User: The target is a DUF4054 domain-containing protein from Bacillota.

Target sequence: MVYVDSTYYTNNYGGKLVKSDDFIRLSSMATAYINQITMGRITDDVIDPVKMATCAVMDELFKQEKGPEIASESAGKESRSYVASGKSNEQKLNEAARVWLASTGLLYRGLE

Starting nanobody, numbered sequentially: QVQLQESGGGLVQAGGSLRLSCAASGTIFSNDFRGWYRQAPGKEREFVATIDSGGITYYADSVKGRFTISRDNAKNTVYLQMNSLKPEDTAVYYCAVIELGFSFRYYWGQGTQVTVSS

The two are predicted to dock like this:
């Protein structure tokens, strides 16, 4: 079971990256991620933020699959740069979800 | 840390078959997707097939009906049976493990070349 269908992704979220070939797979993966970070506590009163978070996670997963990440930290970076120079793939995924879920109380560790 | 070892690539004539294997070692995940992606020269990496921990499979339209993904959780290994190969299947094939959890991330193998001659 997934939180969104392709109509919601395109029309409500306005998504443009994920196409029909990738939709079912990425929506399933994004749903698994959302369920994990919310610990399965999703109820009807927060379903709209959850749907939006699912779509945002789908876009991020799509980007991560498209090839070797270009080393964005090459310009001016020096120290323990993975922390200072750019976000890890895991941080990007979390932040995509947090845009929509941070105020819902579903992310218990929202004090990050 | 996860390490991925791909095998089974090579040169094959059009219409032929190959079977790819990817053994994972290190941390074992209770909930993950395992899969295969491919990258031809000058193109972005593209999805080929994945299988989740419950055995649900997903395929790109271009390979549906010709490729079969399976997994053996006891051996921590994912397989891709590739039948009816076409020259357009020529690519480097990458094994992936997609951890489903708080750290949710992709782990990638180094890739194995598949070349399909006409």
């Amino acid at each position: 079971m997934v939180y969104v269908d392709s109509t919601y992704y395109t029309n409500n979220y306005g998504g443009k990256l994920v196409k029909s070939d990738d939709f079912i797979r990425l929506s399933s993966m994004a749903t698994a991620y959302i369920n994990q970070i919310t610990m399965g506590r999703i109820t009807d009163d927060v379903i709209d933020p959850v749907k939006m978070a699912t779509c945002a996670v789908m876009d991020e997963l799509f980007k991560q699959e498209k090839g070797p990440e270009i080393a964005s930290e090459s310009a001016g970076k020096e120290s323990r740069s993975y922390v200072a120079s750019g976000k890890s793939n895991e941080q990007k995924l979390n932040e995509a979800a947090r845009v929509w879920l941070a105020s819902t109380g579903l992310l218990y560790r929202g004090l990050e | 840390q996860v390490q991925l070892q791909e095998s089974g690539g090579g040169l094959v004539q059009a219409g032929g078959s190959l079977r790819l294997s990817c053994a994972a070692s290190g941390t074992i995940f209770s909930n993950d997707f395992r899969g295969w992606y491919r990258q031809a020269p000058g193109k972005e990496r593209e999805f080929v097939a994945t299988i989740d921990s419950g055995g649900i499979t997903y395929y790109a339209d271009s390979v549906k009906g010709r490729f079969t993904i399976s997994r053996d959780n006891a051996k921590n290994t994912v397989y891709l049976q590739m039948n009816s190969l076409k020259p357009e299947d020529t690519a480097v094939y990458y094994c992936a493990v997609i951890e489903l959890g708080f750290s949710f991330r992709y782990y990638w193998g180094q890739g194995t070349q598949v070349t399909v001659s006409s």

Advisor: All structures and binding changes here are a computational model's predictions, not measurements.

User: What does S103I do in the nanobody's CDR3?

Advisor: Predicted binding is essentially unchanged. Serine only grazes the target's E90, while isoleucine rests against it. A hydrocarbon side chain offers little to a charged glutamate, which may be why closer contact brings no gain. The starting sequence remains the working design.

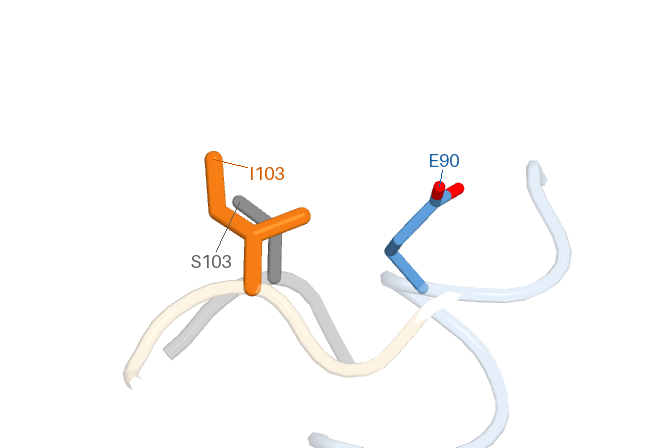
S103I beside the target's E90, with the old side chain gray, the new one orange and target residues blue. Only one of the repeated predictions is pictured each time, with dashes for its possible hydrogen bonds; the discussion ignores those that don't recur across predictions.

User: What about I98W/L100I, also in CDR3?

Advisor: This variant is a better predicted binder and becomes the working design. I98 meets only the target's M29, whereas tryptophan also reaches Y33, L61 and L93, a hydrophobic patch suited to a broad ring. Position 100 keeps its contact with target A32. The nanobody settles differently, its F104 leaving target L61 and gaining Q36. Fuller coverage of the patch is a plausible cause, though both edits may contribute.

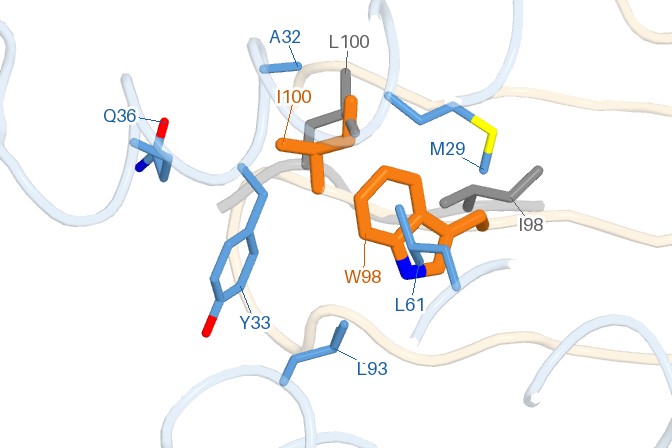
I98W/L100I with target M29, A32, Y33, Q36, L61 and L93.

User: How does Y59I/F102P fare?

Advisor: Predicted binding is improved, and both edits enter the working design. Position 59, in CDR2, makes no lasting contact with the target as either residue. In CDR3, F102 has none either, and proline just brushes target E90. The contacts do not explain the gain, though proline might steady the loop by restricting its backbone.

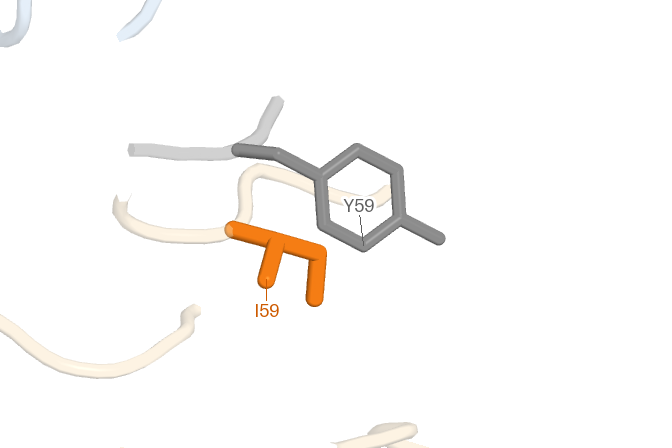
Y59I, with no target residue near enough to draw.

User: What happens with I59Y/W98I?

Advisor: Predicted binding is weaker, so neither edit is kept. The restored tyrosine lightly touches target D21. Isoleucine at 98 holds M29 but gives up Y33, L61 and L93. The binder repositions, and its F104 moves from target Q36 and I37 toward L61 and L93, apparently covering for the missing ring at the cost of its own contacts.

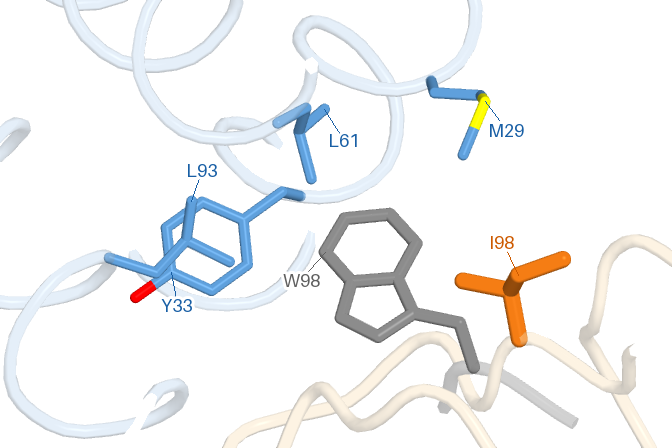
W98I with target M29, Y33, L61 and L93.

User: And F33I/W98Y?

Advisor: That makes a much poorer predicted binder, and the working design stands. In CDR1, F33 lies against target S28 and M29, while isoleucine retains only M29. Tyrosine at 98 keeps M29 and L61 but loses Y33 and L93, and the binder sits differently. Its hydroxyl may be unwelcome in a hydrophobic patch, but the loss of the ring at 33 could matter as much.

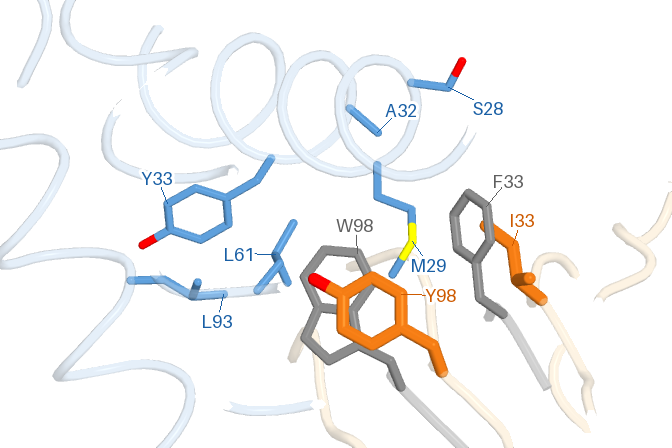
F33I/W98Y with target S28, M29, A32, Y33, L61 and L93.

User: What does W98I/S103N do?

Advisor: It reduces predicted binding and is set aside. Asparagine at 103 skims target E90 just as serine does. Isoleucine at 98 again reaches only M29, and binder F104 again moves toward target L61 and L93. As the binder resettles, its Y58 also loses a hydrogen bond to target S28. The repeated pattern points toward position 98.

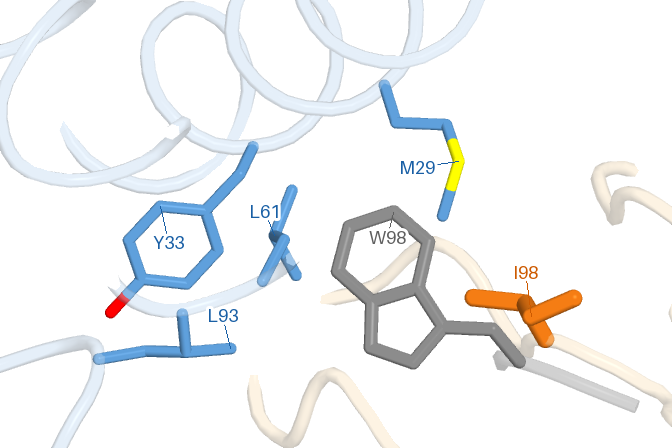
W98I with target M29, Y33, L61 and L93.

User: How about F33I/Y58S?

Advisor: Predicted binding is far weaker, and the edits are dropped. No reliable bound arrangement emerges, so the new contacts are unknown. In the working design, CDR2's Y58 lies along target I24, R25 and S28 and hydrogen-bonds to S28, while F33 covers S28 and M29. Shrinking both probably strips too much surface from this target helix.

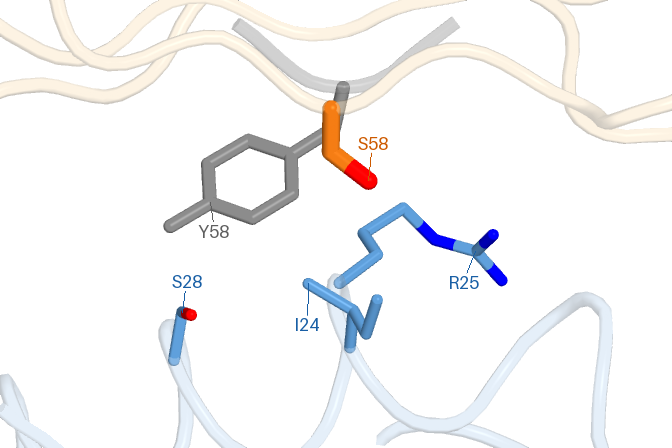
Y58S with target I24, R25 and S28.

User: What comes of F104T in CDR3?

Advisor: The variant is a far poorer predicted binder and is not adopted. F104 nestles against target Y33, Q36 and I37, and with threonine the complex cannot be placed with confidence. This lone edit shows that position 104 matters greatly, presumably because a small, polar side chain cannot cover the surface that the ring does.

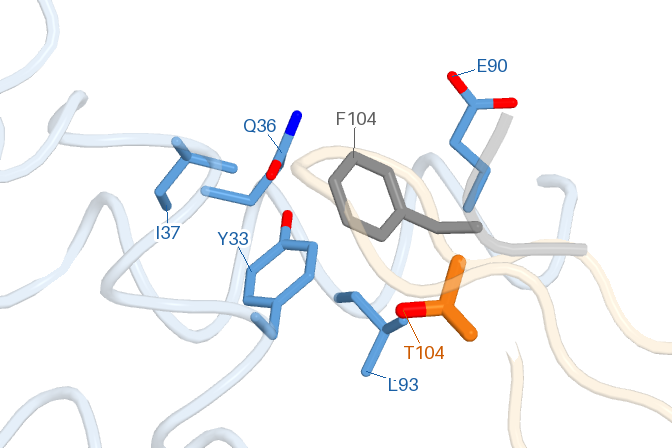
F104T, overlaid on the earlier design's pose, with target Y33, Q36, I37, E90 and L93.

User: And W98R/F104I?

Advisor: Predicted binding is sharply reduced, leaving the working design as it is. Again there is no trustworthy arrangement from which to read contacts. The edits remove the ring covering target M29, Y33, L61 and L93 and the one beside Q36 and I37. Burying arginine's charge in that patch would likely be costly, but the two effects cannot be separated.

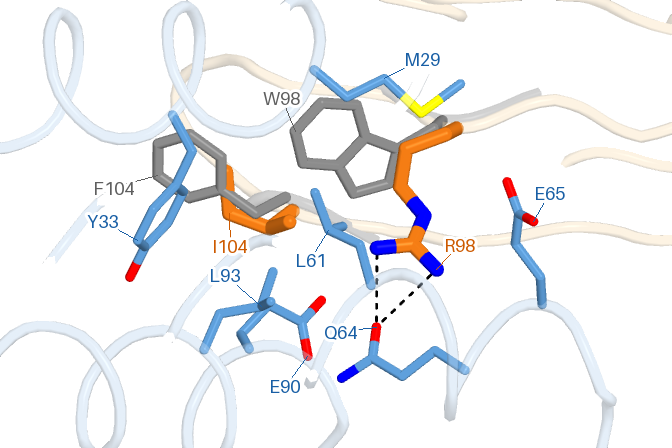
W98R/F104I with target M29, Y33, L61, Q64, E65, E90 and L93.

User: What does W98I/P102L give?

Advisor: It gives a poorer predicted binder, so W98 and P102 stay. Leucine at 102 loses proline's faint contact with target E90, and isoleucine at 98 is once more left with M29 alone. The binder shifts, with its F104 trading target Q36 and I37 for M29 and L61. W98I has now accompanied a loss alongside several different edits, suggesting that isoleucine is too small here.

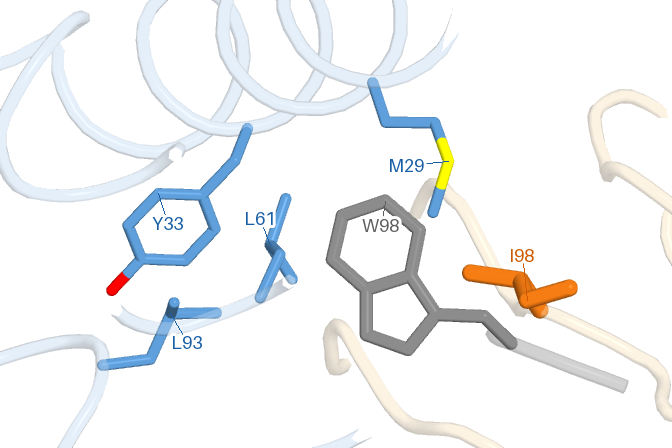
W98I with target M29, Y33, L61 and L93.

User: What about I59Y/W98F?

Advisor: Predicted binding is stronger, and this becomes the working design. Y59 only brushes target D21. Phenylalanine at 98 gives up Y33 but keeps M29, L61 and L93, while binder Y106 gains contact with target L61 and a hydrogen bond to E65. Since I59Y/W98I goes the other way, phenylalanine is clearly favored over isoleucine. Its apparent edge over tryptophan may reflect a neater fit, though I59Y could contribute.

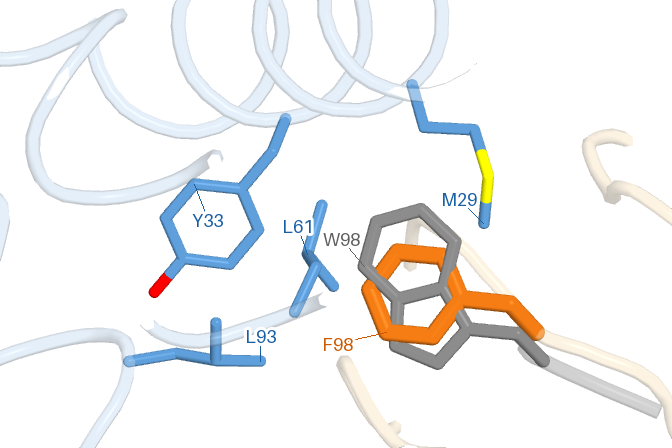
W98F with target M29, Y33, L61 and L93.

User: How does F98I/I100L turn out?

Advisor: Predicted binding is much weaker, and neither edit is carried forward. Position 98 loses target L61 and L93, keeping M29. I100 touches both A32 and Q36 on the target, but leucine meets only A32. Binder F104 also leaves Q36 and I37 for the vacated patch, so the likely cost is thinner coverage of that end of the helix.

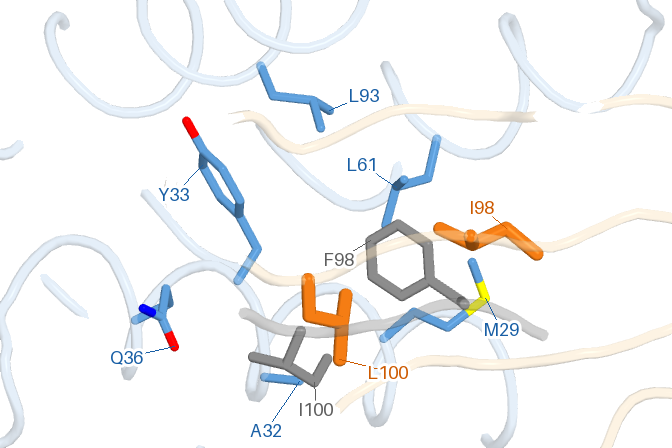
F98I/I100L with target M29, A32, Y33, Q36, L61 and L93.

User: And F33W/F98I?

Advisor: This is a poorer predicted binder, so the working design holds. Tryptophan at 33 keeps target S28 and M29 but loses phenylalanine's contact with A32. Isoleucine at 98 reaches only M29, the binder moves, and its I100 and F104 both leave target Q36. This resembles the other variants with isoleucine at 98, so it says little about W33 itself.

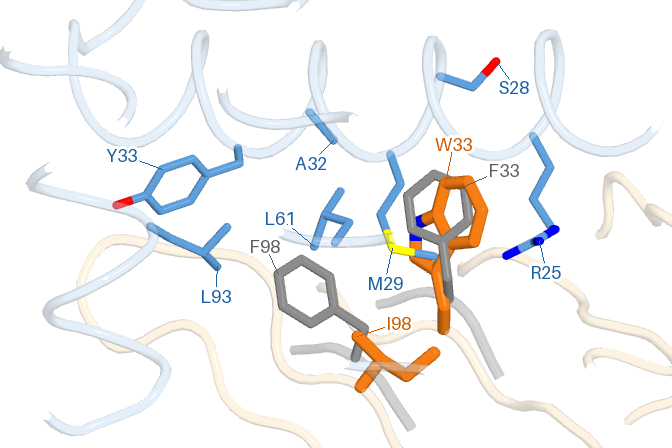
F33W/F98I with target R25, S28, M29, A32, Y33, L61 and L93.

User: What is the effect of Y58V/I100N?

Advisor: Predicted binding is greatly reduced, and the variant is discarded. Valine at 58 scarcely reaches target I24 and R25 and loses S28, hydrogen bond included. Asparagine at 100 stays against target A32 and hydrogen-bonds to its backbone, but loses Q36. That new bond does not offset the losses, perhaps because an amide must shed water to form it.

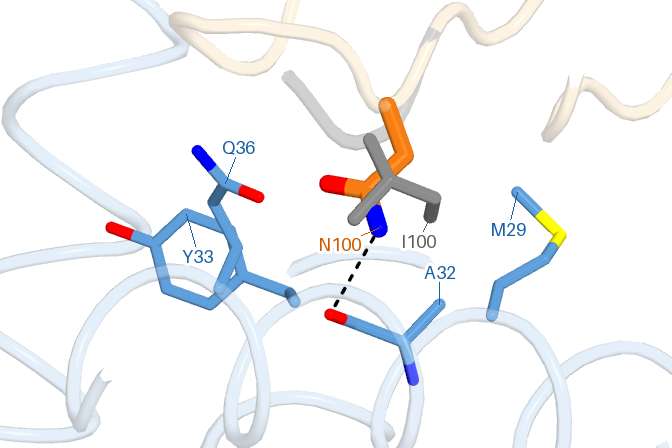
I100N with target M29, A32, Y33 and Q36.

User: What about I100P/R105M?

Advisor: The result is a much poorer predicted binder, so I100 and R105 remain. CDR3's R105 forms a salt bridge with target E90, whereas neutral methionine makes no sustained contact. Proline at 100 keeps A32 and swaps Q36 for Y33, while binder F98 loses target L93. Either the missing charge pair or a loop reshaped by proline could be responsible.

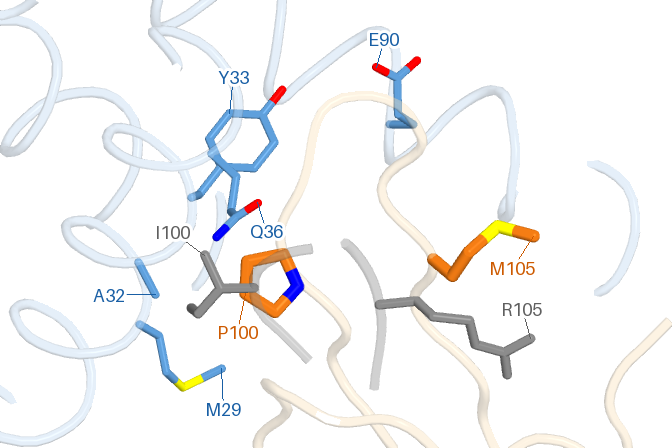
I100P/R105M with target M29, A32, Y33, Q36 and E90.

User: What does Y106W do in CDR3?

Advisor: It improves predicted binding and joins the working design. Tyrosine touches target M29, L61, Q64 and E65 and hydrogen-bonds to E65. Tryptophan loses L61, keeps the others and hydrogen-bonds to Q64 instead. The binder's framework W108 also gains the target loop at G67 and P68. A broad ring with a hydrogen-bond donor seems to suit this partly polar edge.

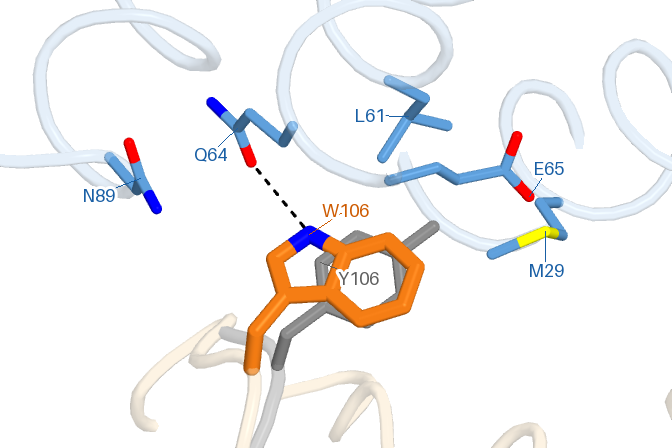
Y106W with target M29, L61, Q64, E65 and N89.

User: And I56N in CDR2?

Advisor: Predicted binding stays about the same, and I56 is retained. Neither residue engages the target consistently, which probably explains why a switch from hydrophobic to polar matters so little.

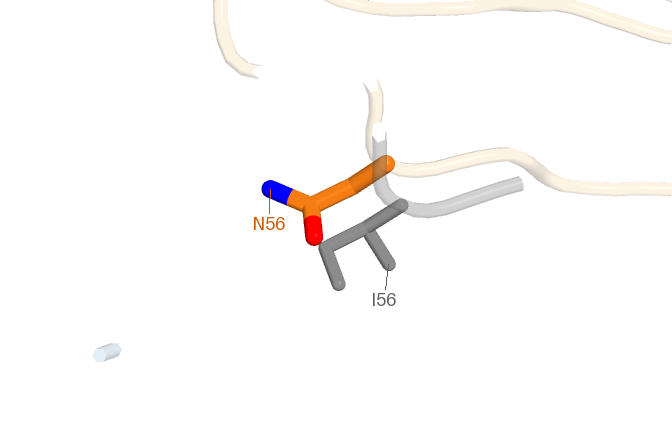
I56N, with no target residue within drawing range.

User: How does F33M/Y58W fare?

Advisor: Predicted binding is far weaker, and the working design is kept. Methionine at 33 holds target M29 but exchanges A32 for R25. Tryptophan at 58 meets only R25, losing I24, S28 and the hydrogen bond. Binder I100 also lets go of target A32 and Q36. A larger ring does not guarantee more contact, though either edit could drive the loss.

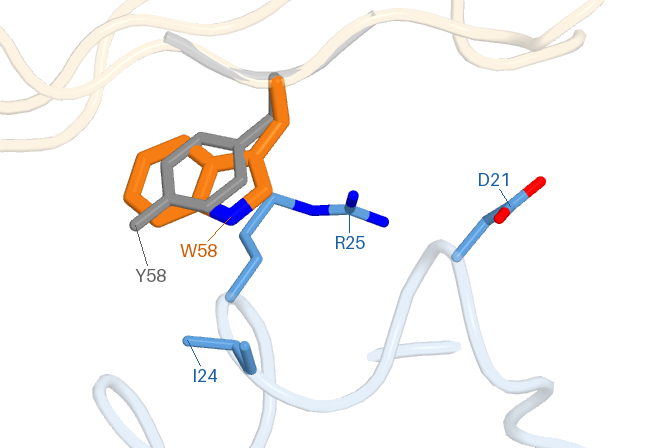
Y58W, with the old binder overlaid on the new pose, beside target D21, I24 and R25.

User: Which design is best overall, and what does this target want from a binder?

Advisor: The best carries I98F/L100I/F102P/Y106W. It is a far better predicted binder than the start, with a confidently modelled interface.

Its sequence: QVQLQESGGGLVQAGGSLRLSCAASGTIFSNDFRGWYRQAPGKEREFVATIDSGGITYYADSVKGRFTISRDNAKNTVYLQMNSLKPEDTAVYYCAVFEIGPSFRWYWGQGTQVTVSS

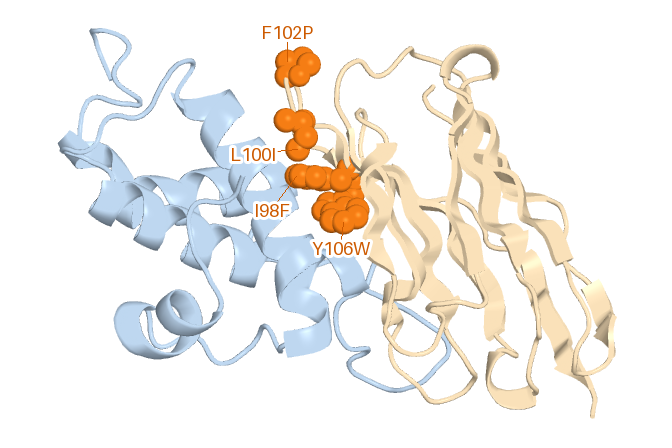
The final complex, with the target pale blue, the binder pale orange and side chains that differ from the start as orange spheres.

The predictions favor aromatic rings against the target's helices. At binder position 98, phenylalanine covers target M29, L61 and L93, with tryptophan also serviceable. That appears to free binder F104 to lie against target Y33, Q36 and I37. Position 106 favors tryptophan, which touches target M29 and hydrogen-bonds to Q64.

They also favor keeping binder F33 on target M29 and A32, I100 on A32 and Q36, Y58 bonded to S28, and R105 paired with E90, although these are only changed in combination. The contacts do not account for binder P102, and the edits at 56 and 103 make little difference. In the framework, which no edit probes, binder Y37 hydrogen-bonds to target E65 and E44 forms a salt bridge with K66.

The predictions argue against a small polar residue at 104 and isoleucine at 98. Less firmly, they argue against polar or charged groups at 98, shrinking F33, replacing Y58 and removing the positive charge at 105.